A minibinder against a Bdellovibrionales flavodoxin domain-containing protein

The surface we are looking at runs across strands of the target and onto a neighbouring helix and loop, mixing aromatic, aliphatic and acidic side chains. The target is a flavodoxin domain-containing protein from Bdellovibrionales, and a 66-residue minibinder covers this patch. Every structure and binding effect here is computed, and none is measured.

The target sequence: MADILIVYRTKNGQTEKIANDIANHFQRMGHWTDLYNSEQSVLISKGEYDAIIVGGPVYLGSFPRTLRRWVRRNHEALKSVPTAFFSVCLGVLQKDPKVQAEERKIVQDFFATTKWVPQQWTIFPGALLYSQYNWLTKIIMKRIARKAGAPTDFSKDYEYTNWQEVRHFSETFGQRLETKSHSPHLN

The starting binder: MLIINARTPAEAFAKLGIDPDDPDVEVLELAPISPDFRSFRAATKEGVYRLNLHKNGIVEVRYVPR

The predicted pose of the binder on its target:
Amino acid sequence: MADILIVYRTKNGQTEKIANDIANHFQRMGHWTDLYNSEQSVLISKGEYDAIIVGGPVYLGSFPRTLRRWVRRNHEALKSVPTAFFSVCLGVLQKDPKVQAEERKIVQDFFATTKWVPQQWTIFPGALLYSQYNWLTKIIMKRIARKAGAPTDFSKDYEYTNWQEVRHFSETFGQRLETKSHSPHLN
Amino acid sequence: MLIINARTPAEAFAKLGIDPDDPDVEVLELAPISPDFRSFRAATKEGVYRLNLHKNGIVEVRYVPR
Repeated sequence: MADILIVYRTKNGQTEKIANDIANHFQRMGHWTDLYNSEQSVLISKGEYDAIIVGGPVYLGSFPRTLRRWVRRNHEALKSVPTAFFSVCLGVLQKDPKVQAEERKIVQDFFATTKWVPQQWTIFPGALLYSQYNWLTKIIMKRIARKAGAPTDFSKDYEYTNWQEVRHFSETFGQRLETKSHSPHLN
Repeated sequence: MLIINARTPAEAFAKLGIDPDDPDVEVLELAPISPDFRSFRAATKEGVYRLNLHKNGIVEVRYVPR
């Protein structure tokens, strides 16, 4: 049993849905799991958690400023425990190697500018949740969808997230926690 | 880990000696993981309480000193 923090920012709800699925995975395994939306700049104490997962969406080529600020403020906690990161974006639906490389670079730039590198990270495809968008958001998301080659029919919601990939990410991180908790005394 | 009985956050905080109106206390309700319980973090000068308040009045409490 470990104390696990999942910190996220969401723009249109899909990152929150993914973060919640990860949190439920660890909760079902018997861990104490906390799910935190990083809109408030809260400082986590060293030793408060045994592991931290951070996630956020890519919008217009970058991650939200509040997520970046949270990571910068919480370096001491992040560097003291096992950590993971997940990105959520539509751009990875494009199989063009240049687009794939651009999406990876956005994440690597986030690590460089926050001076924090997790032990594992990935990029999940997001969703187009048109039913949840206000009028202005629909226009913006329609333009993004067209650039990504995704549907623009406002009467439907589209989910591209592969939930098996999300479970695999959680399982891989869970195995890392077990290995780390046993390593010092196995010698 | 501590178990207490409380049906509201205010009752739980009162039993733990936490005043949410104290300017030195930072209280935050965390994002829900499950409809079965609500989660809170209360940071004081001395340490941090983390609570899962269940609908049946059971409150699970973690405390980490600063």

The binder's loop around positions 30 to 33 lies along the target strand bearing Leu35, while its sheet faces the target's Asp3, Trp32, Asp34 and Glu48. All substitutions are in the binder. We compare each mutant with the working design, the best so far, which stays in place unless a mutant is carried forward.

1. We begin with Arg41Lys and Arg50Tyr. Arg41 hydrogen-bonds to the target's Leu43 backbone and forms a salt bridge with its Glu48; Arg50 bridges to the target's Asp3 and Asp34 and lies against its Trp32. Predicted affinity falls sharply. No reliable binding arrangement emerges. Tyrosine cannot form salt bridges and lysine has less reach than arginine, so either may be responsible.

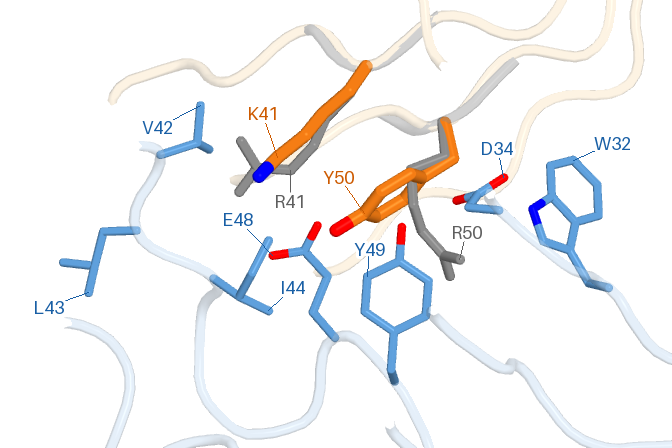
Arg41Lys and Arg50Tyr overlaid on the earlier pose near target Trp32, Asp34 and Glu48, with old side chains gray, new ones orange and target residues blue. The close-ups each come from a single predicted structure, whose polar contacts are dashed; a bond that most other predictions lack is treated as absent in the text.

2. Next come Ala31Thr and Arg62Lys. Ala31 touches the target's Tyr8 and Leu35, pairing backbone to backbone with the latter; Arg62 meets the target's Trp32 and forms a salt bridge with its Asp3. This mutant is predicted to bind more tightly and becomes the working design. Lys62 keeps arginine's contacts, while Thr31 adds a hydrogen bond to Tyr8. That bond is a plausible cause, though this pair cannot prove it.

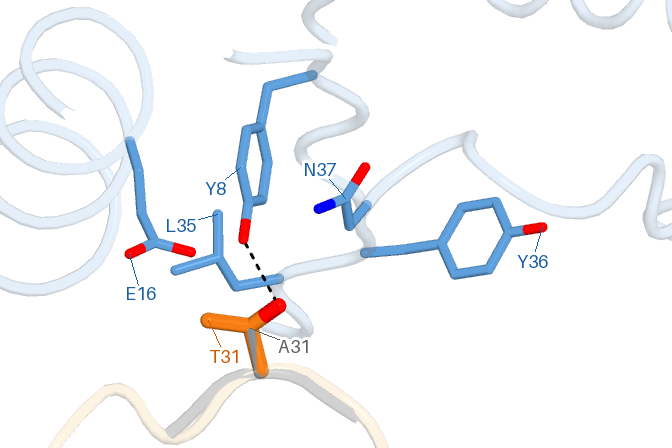
Ala31Thr beside target Tyr8 and Leu35.

3. Arg41Leu and Lys62Phe replace the charges facing the target's Glu48 and Asp3, respectively, with hydrophobic groups. The pair is predicted to be very harmful. The binder cannot be placed with confidence, perhaps because neither new side chain offers those carboxylates a partner.

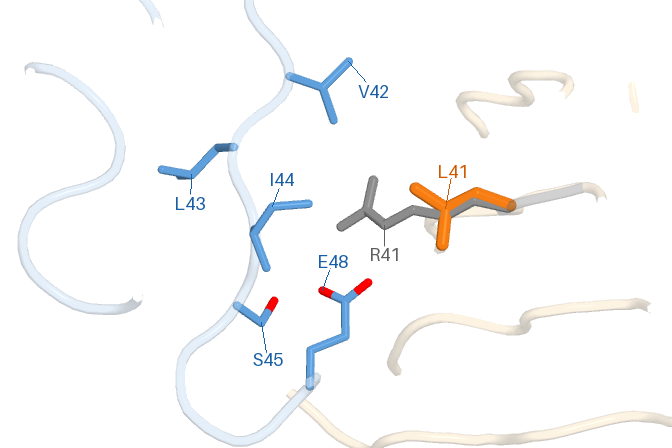
Arg41Leu overlaid on the earlier pose, near target Leu43 and Glu48.

4. Now we take Lys62Val alone, where lysine touches the target's Trp32 and pairs with its Asp3. Predicted affinity falls. Valine still meets Trp32 but loses Asp3, suggesting that length and positive charge matter here.

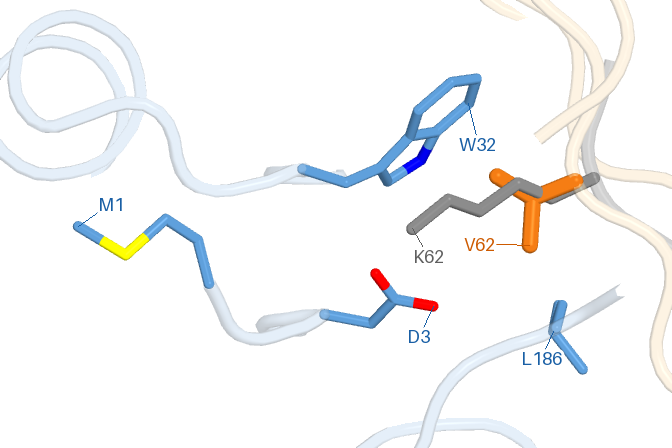
Lys62Val with target Asp3 and Trp32.

5. Thr31Arg and Val64Arg alter the threonine at the target's Tyr8 and Leu35 and a valine resting against its Glu48. The mutant is predicted to bind more weakly. Arg31 turns to the target's Glu16, and Arg64 forms salt bridges with its Asp3 and Asp50. But the hold on Tyr8 and Leu35 goes, as does the bond from binder Pro32 to target Asn20. The new charge pairs apparently do not repay those losses.

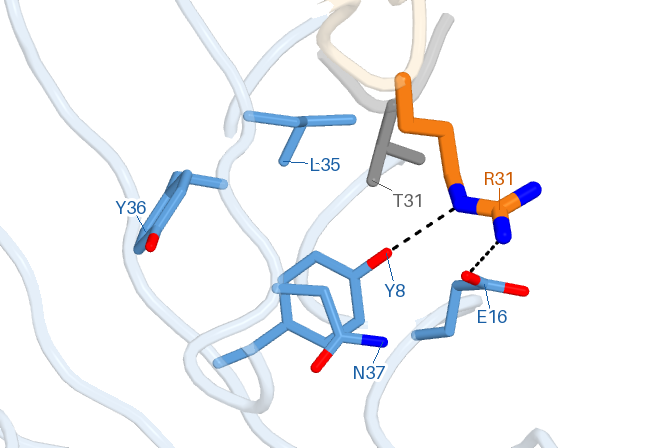
Thr31Arg among target Tyr8, Glu16 and Leu35.

6. Consider Arg41Met with Asn52Leu. Arg41 holds the target's loop at Leu43 and Glu48, and Asn52 rests against the target's Trp32. Here predicted affinity drops steeply. Leu52 still meets Trp32, whereas Met41 only grazes the loop. Losing arginine's polar contacts is the likelier cause, although the substitutions are not separated.

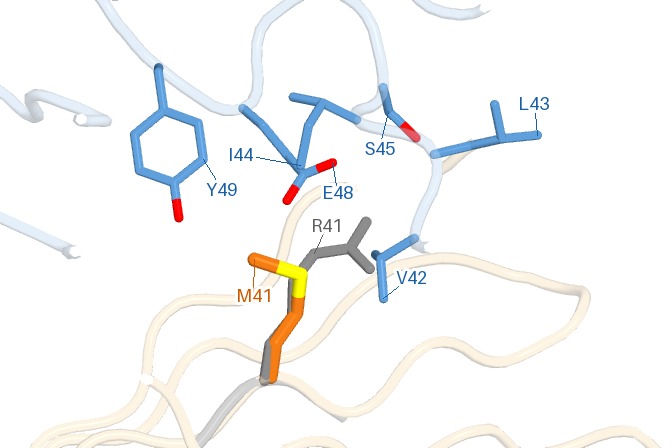
Arg41Met facing target Val42, Leu43 and Glu48.

7. Arg50Asn and Asn52Pro change neighbours on one strand. Both original residues touch the target's Trp32, and Arg50 also engages its Asp3, Asp34, Glu48 and Tyr49. Together the substitutions are predicted to be severely harmful. The modelled placement becomes uncertain. Asparagine is short and neutral, and proline interrupts a strand's hydrogen bonding, so both are suspects.

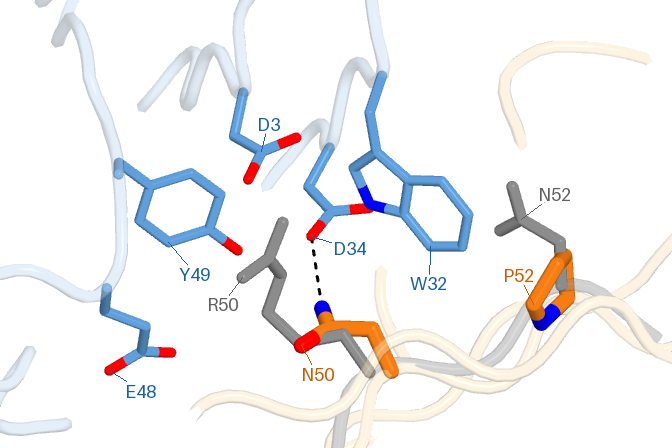
Arg50Asn and Asn52Pro near target Asp3, Trp32 and Asp34.

8. With Arg50Met and Lys62Pro, we replace the residues that share the target's Asp3 and flank its Trp32. Predicted affinity falls a long way. The binder shifts to another pose, where Met50 has no lasting partner and Pro62 merely brushes the target's His168. Lost charge, a distorted strand, or both could explain the move.

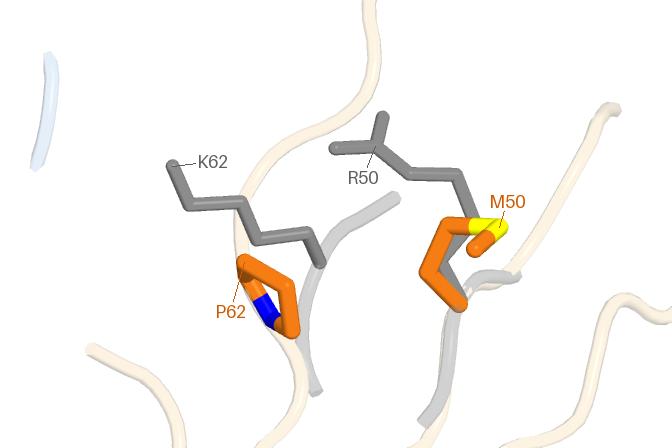
Arg50Met and Lys62Pro with the earlier binder overlaid on the mutant's pose, and no target residue close enough to draw.

9. We turn to Leu28Ile and Phe40Tyr. Leu28 lies against the target's Tyr36, while Phe40 makes no persistent contact with the target. Predicted affinity rises, and we carry both forward. Ile28 keeps Tyr36 and adds the target's Val42, which binder Glu26 now meets too. Tyr40 still has no regular partner. Broader hydrophobic contact is a reasonable explanation, but an indirect effect of Tyr40 remains possible.

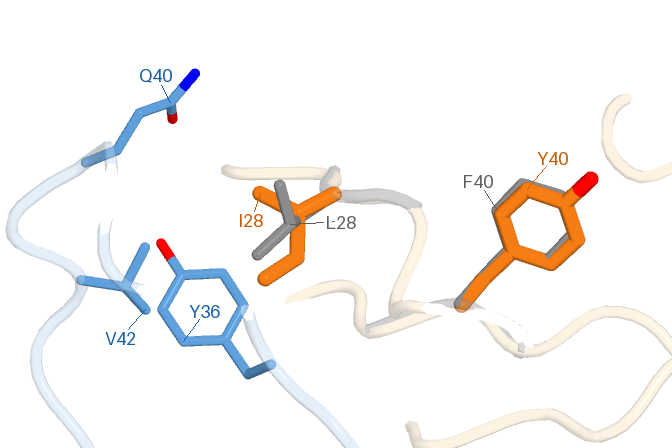
Leu28Ile and Phe40Tyr, with target Tyr36, Gln40 and Val42.

10. Ile28Tyr and Ile33Ser come next. Ile28 touches the target's Tyr36 and Val42; Ile33 nestles among its Ala23, Thr33 and Leu35, with a backbone hydrogen bond to its Asn24. This mutant is predicted to bind far more weakly. Tyr28 trades Tyr36 for the target's Gln40. Ser33 hydrogen-bonds to the target's Gln27 and Thr33 but loses Ala23 and Asn24, and binder Pro32 lets go of target Asn20. Small, polar serine probably underfills this niche, though Tyr28 may share the blame.

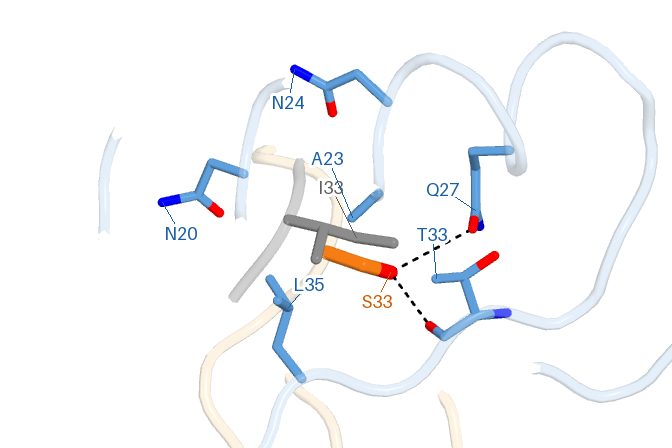
Ile33Ser among target Ala23, Asn24, Gln27, Thr33 and Leu35.

11. Ile33Leu and Arg41Tyr alter both the niche by the target's Ala23 and the link to its Glu48. A large fall in affinity is predicted. The binder relocates, with Tyr41 against the target's Met141, Ile144 and Phe154, and Leu33 just skimming its Gln94. Losing arginine seems the more drastic change, but we cannot assume that leucine is harmless.

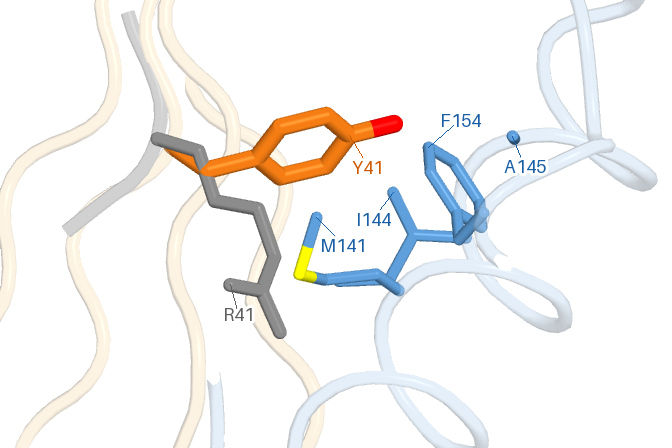
Arg41Tyr near target Met141, Ile144 and Phe154, with the earlier binder overlaid on the mutant's pose.

12. Ile33Pro changes only the residue lodged between the target's Ala23 and Leu35. It is predicted to be very harmful, and no dependable pose is found. Proline has less hydrophobic reach and constrains the backbone, so it may spoil both the packing and the loop's shape.

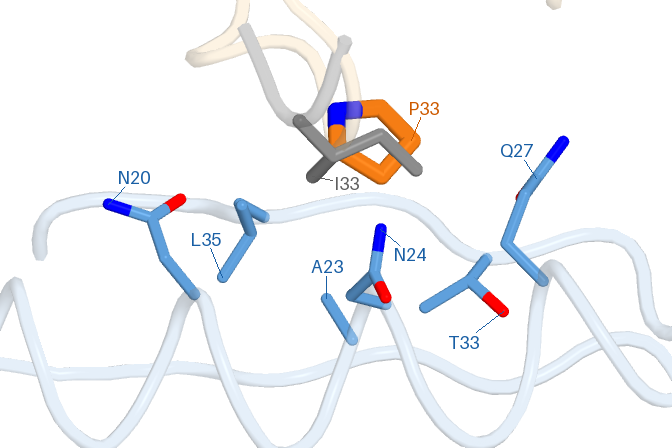
Ile33Pro near target Ala23, Asn24 and Leu35.

13. Thr31Ala restores the starting residue where threonine hydrogen-bonds to the target's Tyr8 and pairs with its Leu35. Predicted affinity falls. Alanine keeps the packing and backbone pairing, losing just the bond to Tyr8. This isolates threonine's contribution and points to its hydroxyl as the useful feature.

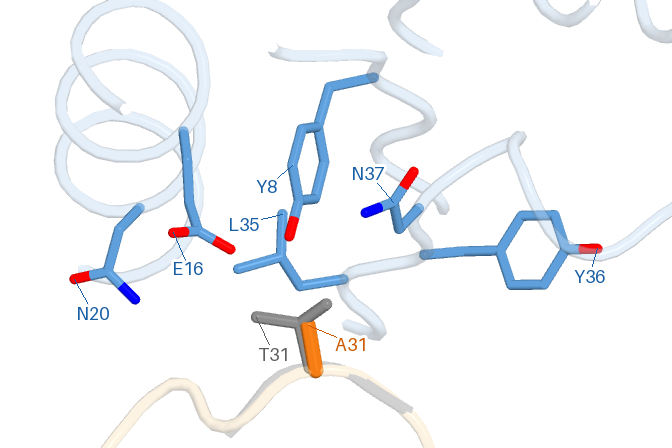
Thr31Ala beside target Tyr8 and Leu35.

14. Thr31Pro puts a ring at that same contact with the target's Tyr8 and Leu35. The result is predicted to bind much more weakly. Proline touches both but hydrogen-bonds to neither, having no hydroxyl or backbone NH, and binder Ile28 slips off target Val42. The mutant with Arg31 also lost those bonds at less cost, so proline may additionally distort the loop.

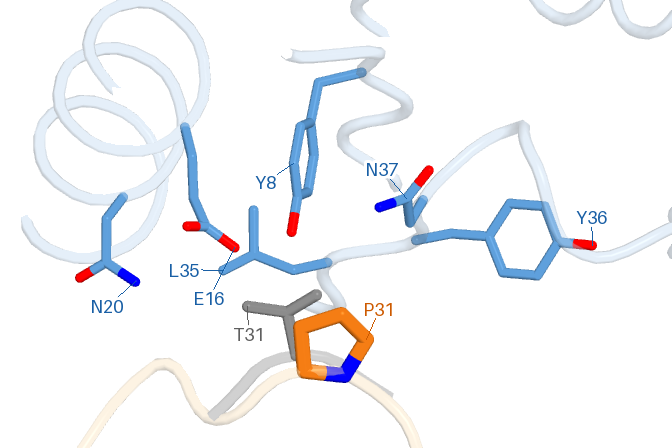
Thr31Pro beside target Tyr8 and Leu35.

15. Asn52His changes a residue that simply rests against the target's Trp32. The substitution is predicted to be helpful and joins the working design. Histidine keeps that packing and adds hydrogen bonds to the target's Trp32, Asp34 and Thr33 backbone, while binder Phe37 gains contact with target Gln27. A ring that can both pack and hydrogen-bond seems well suited to this mixed surface.

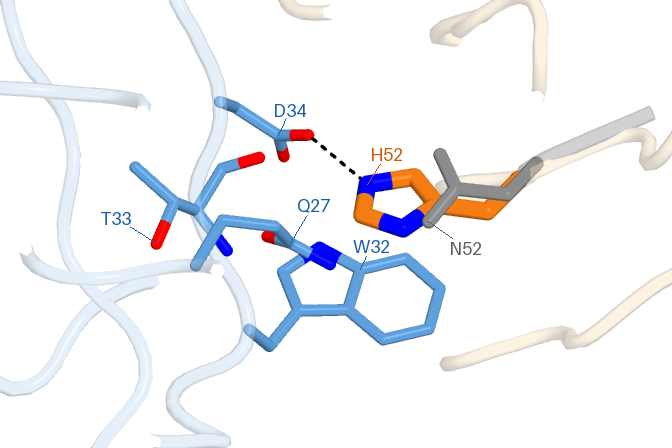
Asn52His with target Trp32, Thr33 and Asp34.

16. Glu29Ser changes a residue with no regular partner on the target, and Arg50Glu reverses the charge between the target's Asp3 and Asp34. Predicted affinity plunges. The complex has no trustworthy arrangement. Repulsion between Glu50 and those aspartates is the natural inference, although Ser29 is not tested separately.

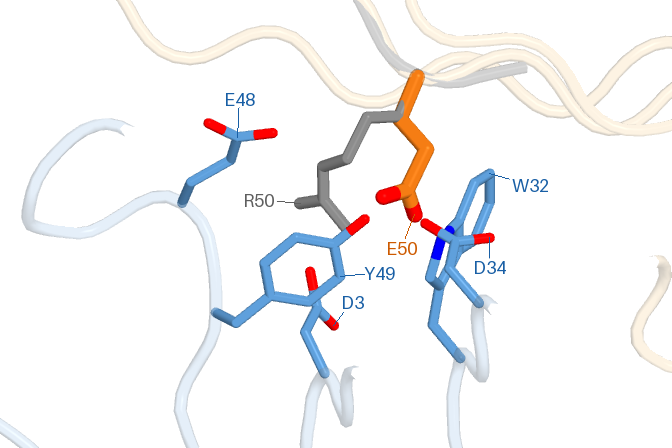
Arg50Glu overlaid on the earlier pose, near target Asp3, Asp34 and Glu48.

17. Ile28Met offers a more flexible side chain where isoleucine meets the target's Tyr36 and Val42. It is predicted to be harmless, with no clear gain, so we keep isoleucine. Methionine touches the same residues, and binder Arg66 picks up a hydrogen bond to target Ser45. Either hydrophobic shape appears to serve.

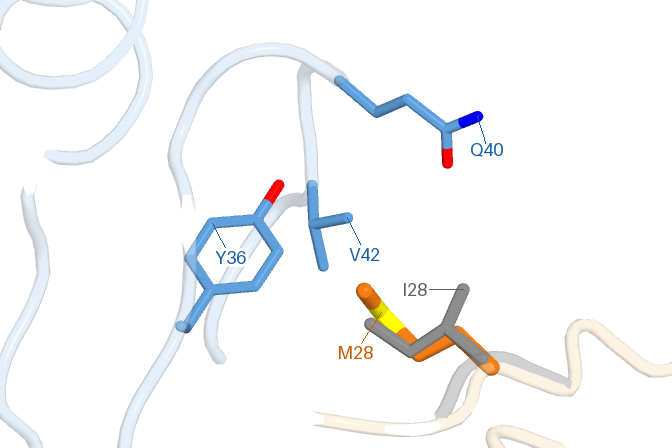
Ile28Met against target Tyr36 and Val42.

18. Glu26Phe changes a residue that only brushes the target's Val42, and Thr31Trp replaces the partner of its Tyr8 and Leu35. Predicted affinity falls. Phe26 finds no lasting contact. Trp31 keeps the backbone pairing with Leu35 but leaves Tyr8 for the target's Glu16, and binder Leu30 loses target Tyr36. Giving up the Tyr8 bond fits the alanine result, though Phe26 may contribute.

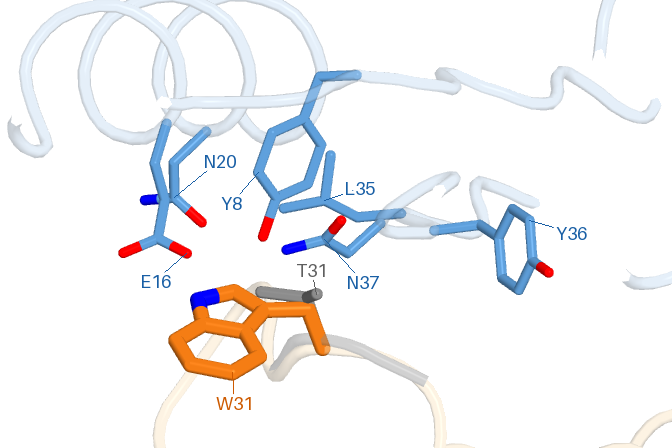
Thr31Trp among target Tyr8, Glu16 and Leu35.

The best design overall is mutant 15, which carries Leu28Ile, Ala31Thr, Phe40Tyr, Asn52His and Arg62Lys. It is predicted to bind far more tightly than the starting binder, and its interface is modelled with confidence.

The final binder: MLIINARTPAEAFAKLGIDPDDPDVEVIELTPISPDFRSYRAATKEGVYRLHLHKNGIVEVKYVPR

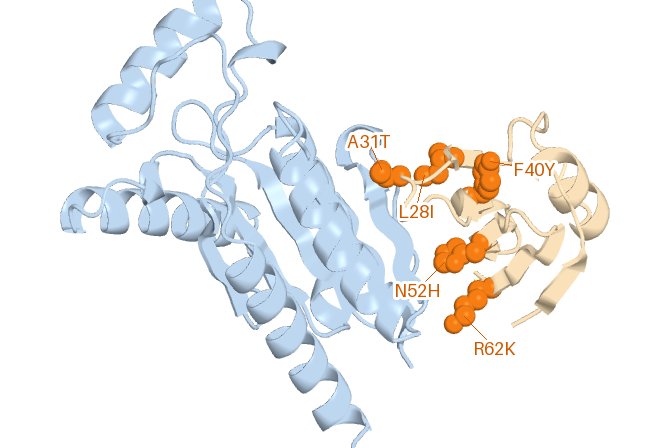
The final complex, with the target pale blue, the binder pale orange, and side chains that differ from the start as orange spheres.

So what does this target want from a binder? Along its Leu35 strand, the predictions favor threonine at binder position 31, small enough to sit close and able to hydrogen-bond to target Tyr8 while the backbones pair. They favor isoleucine at 33, filling the niche by target Ala23, and isoleucine or methionine at 28, spanning target Tyr36 and Val42.

Around the target's Trp32 and acidic residues, the predictions favor histidine at binder position 52 and a long, positive side chain such as lysine at 62. They also favor keeping Arg41 for the target's Leu43 backbone and Glu48, and Arg50 for its Asp3 and Asp34. Every mutant lacking either arginine is predicted to bind far more weakly, though each carries another substitution too.

The predictions argue against proline at binder positions 31 and 33, against bulky residues at 31 that abandon target Tyr8, and against removing or reversing the positive charges that face the target's acidic patch.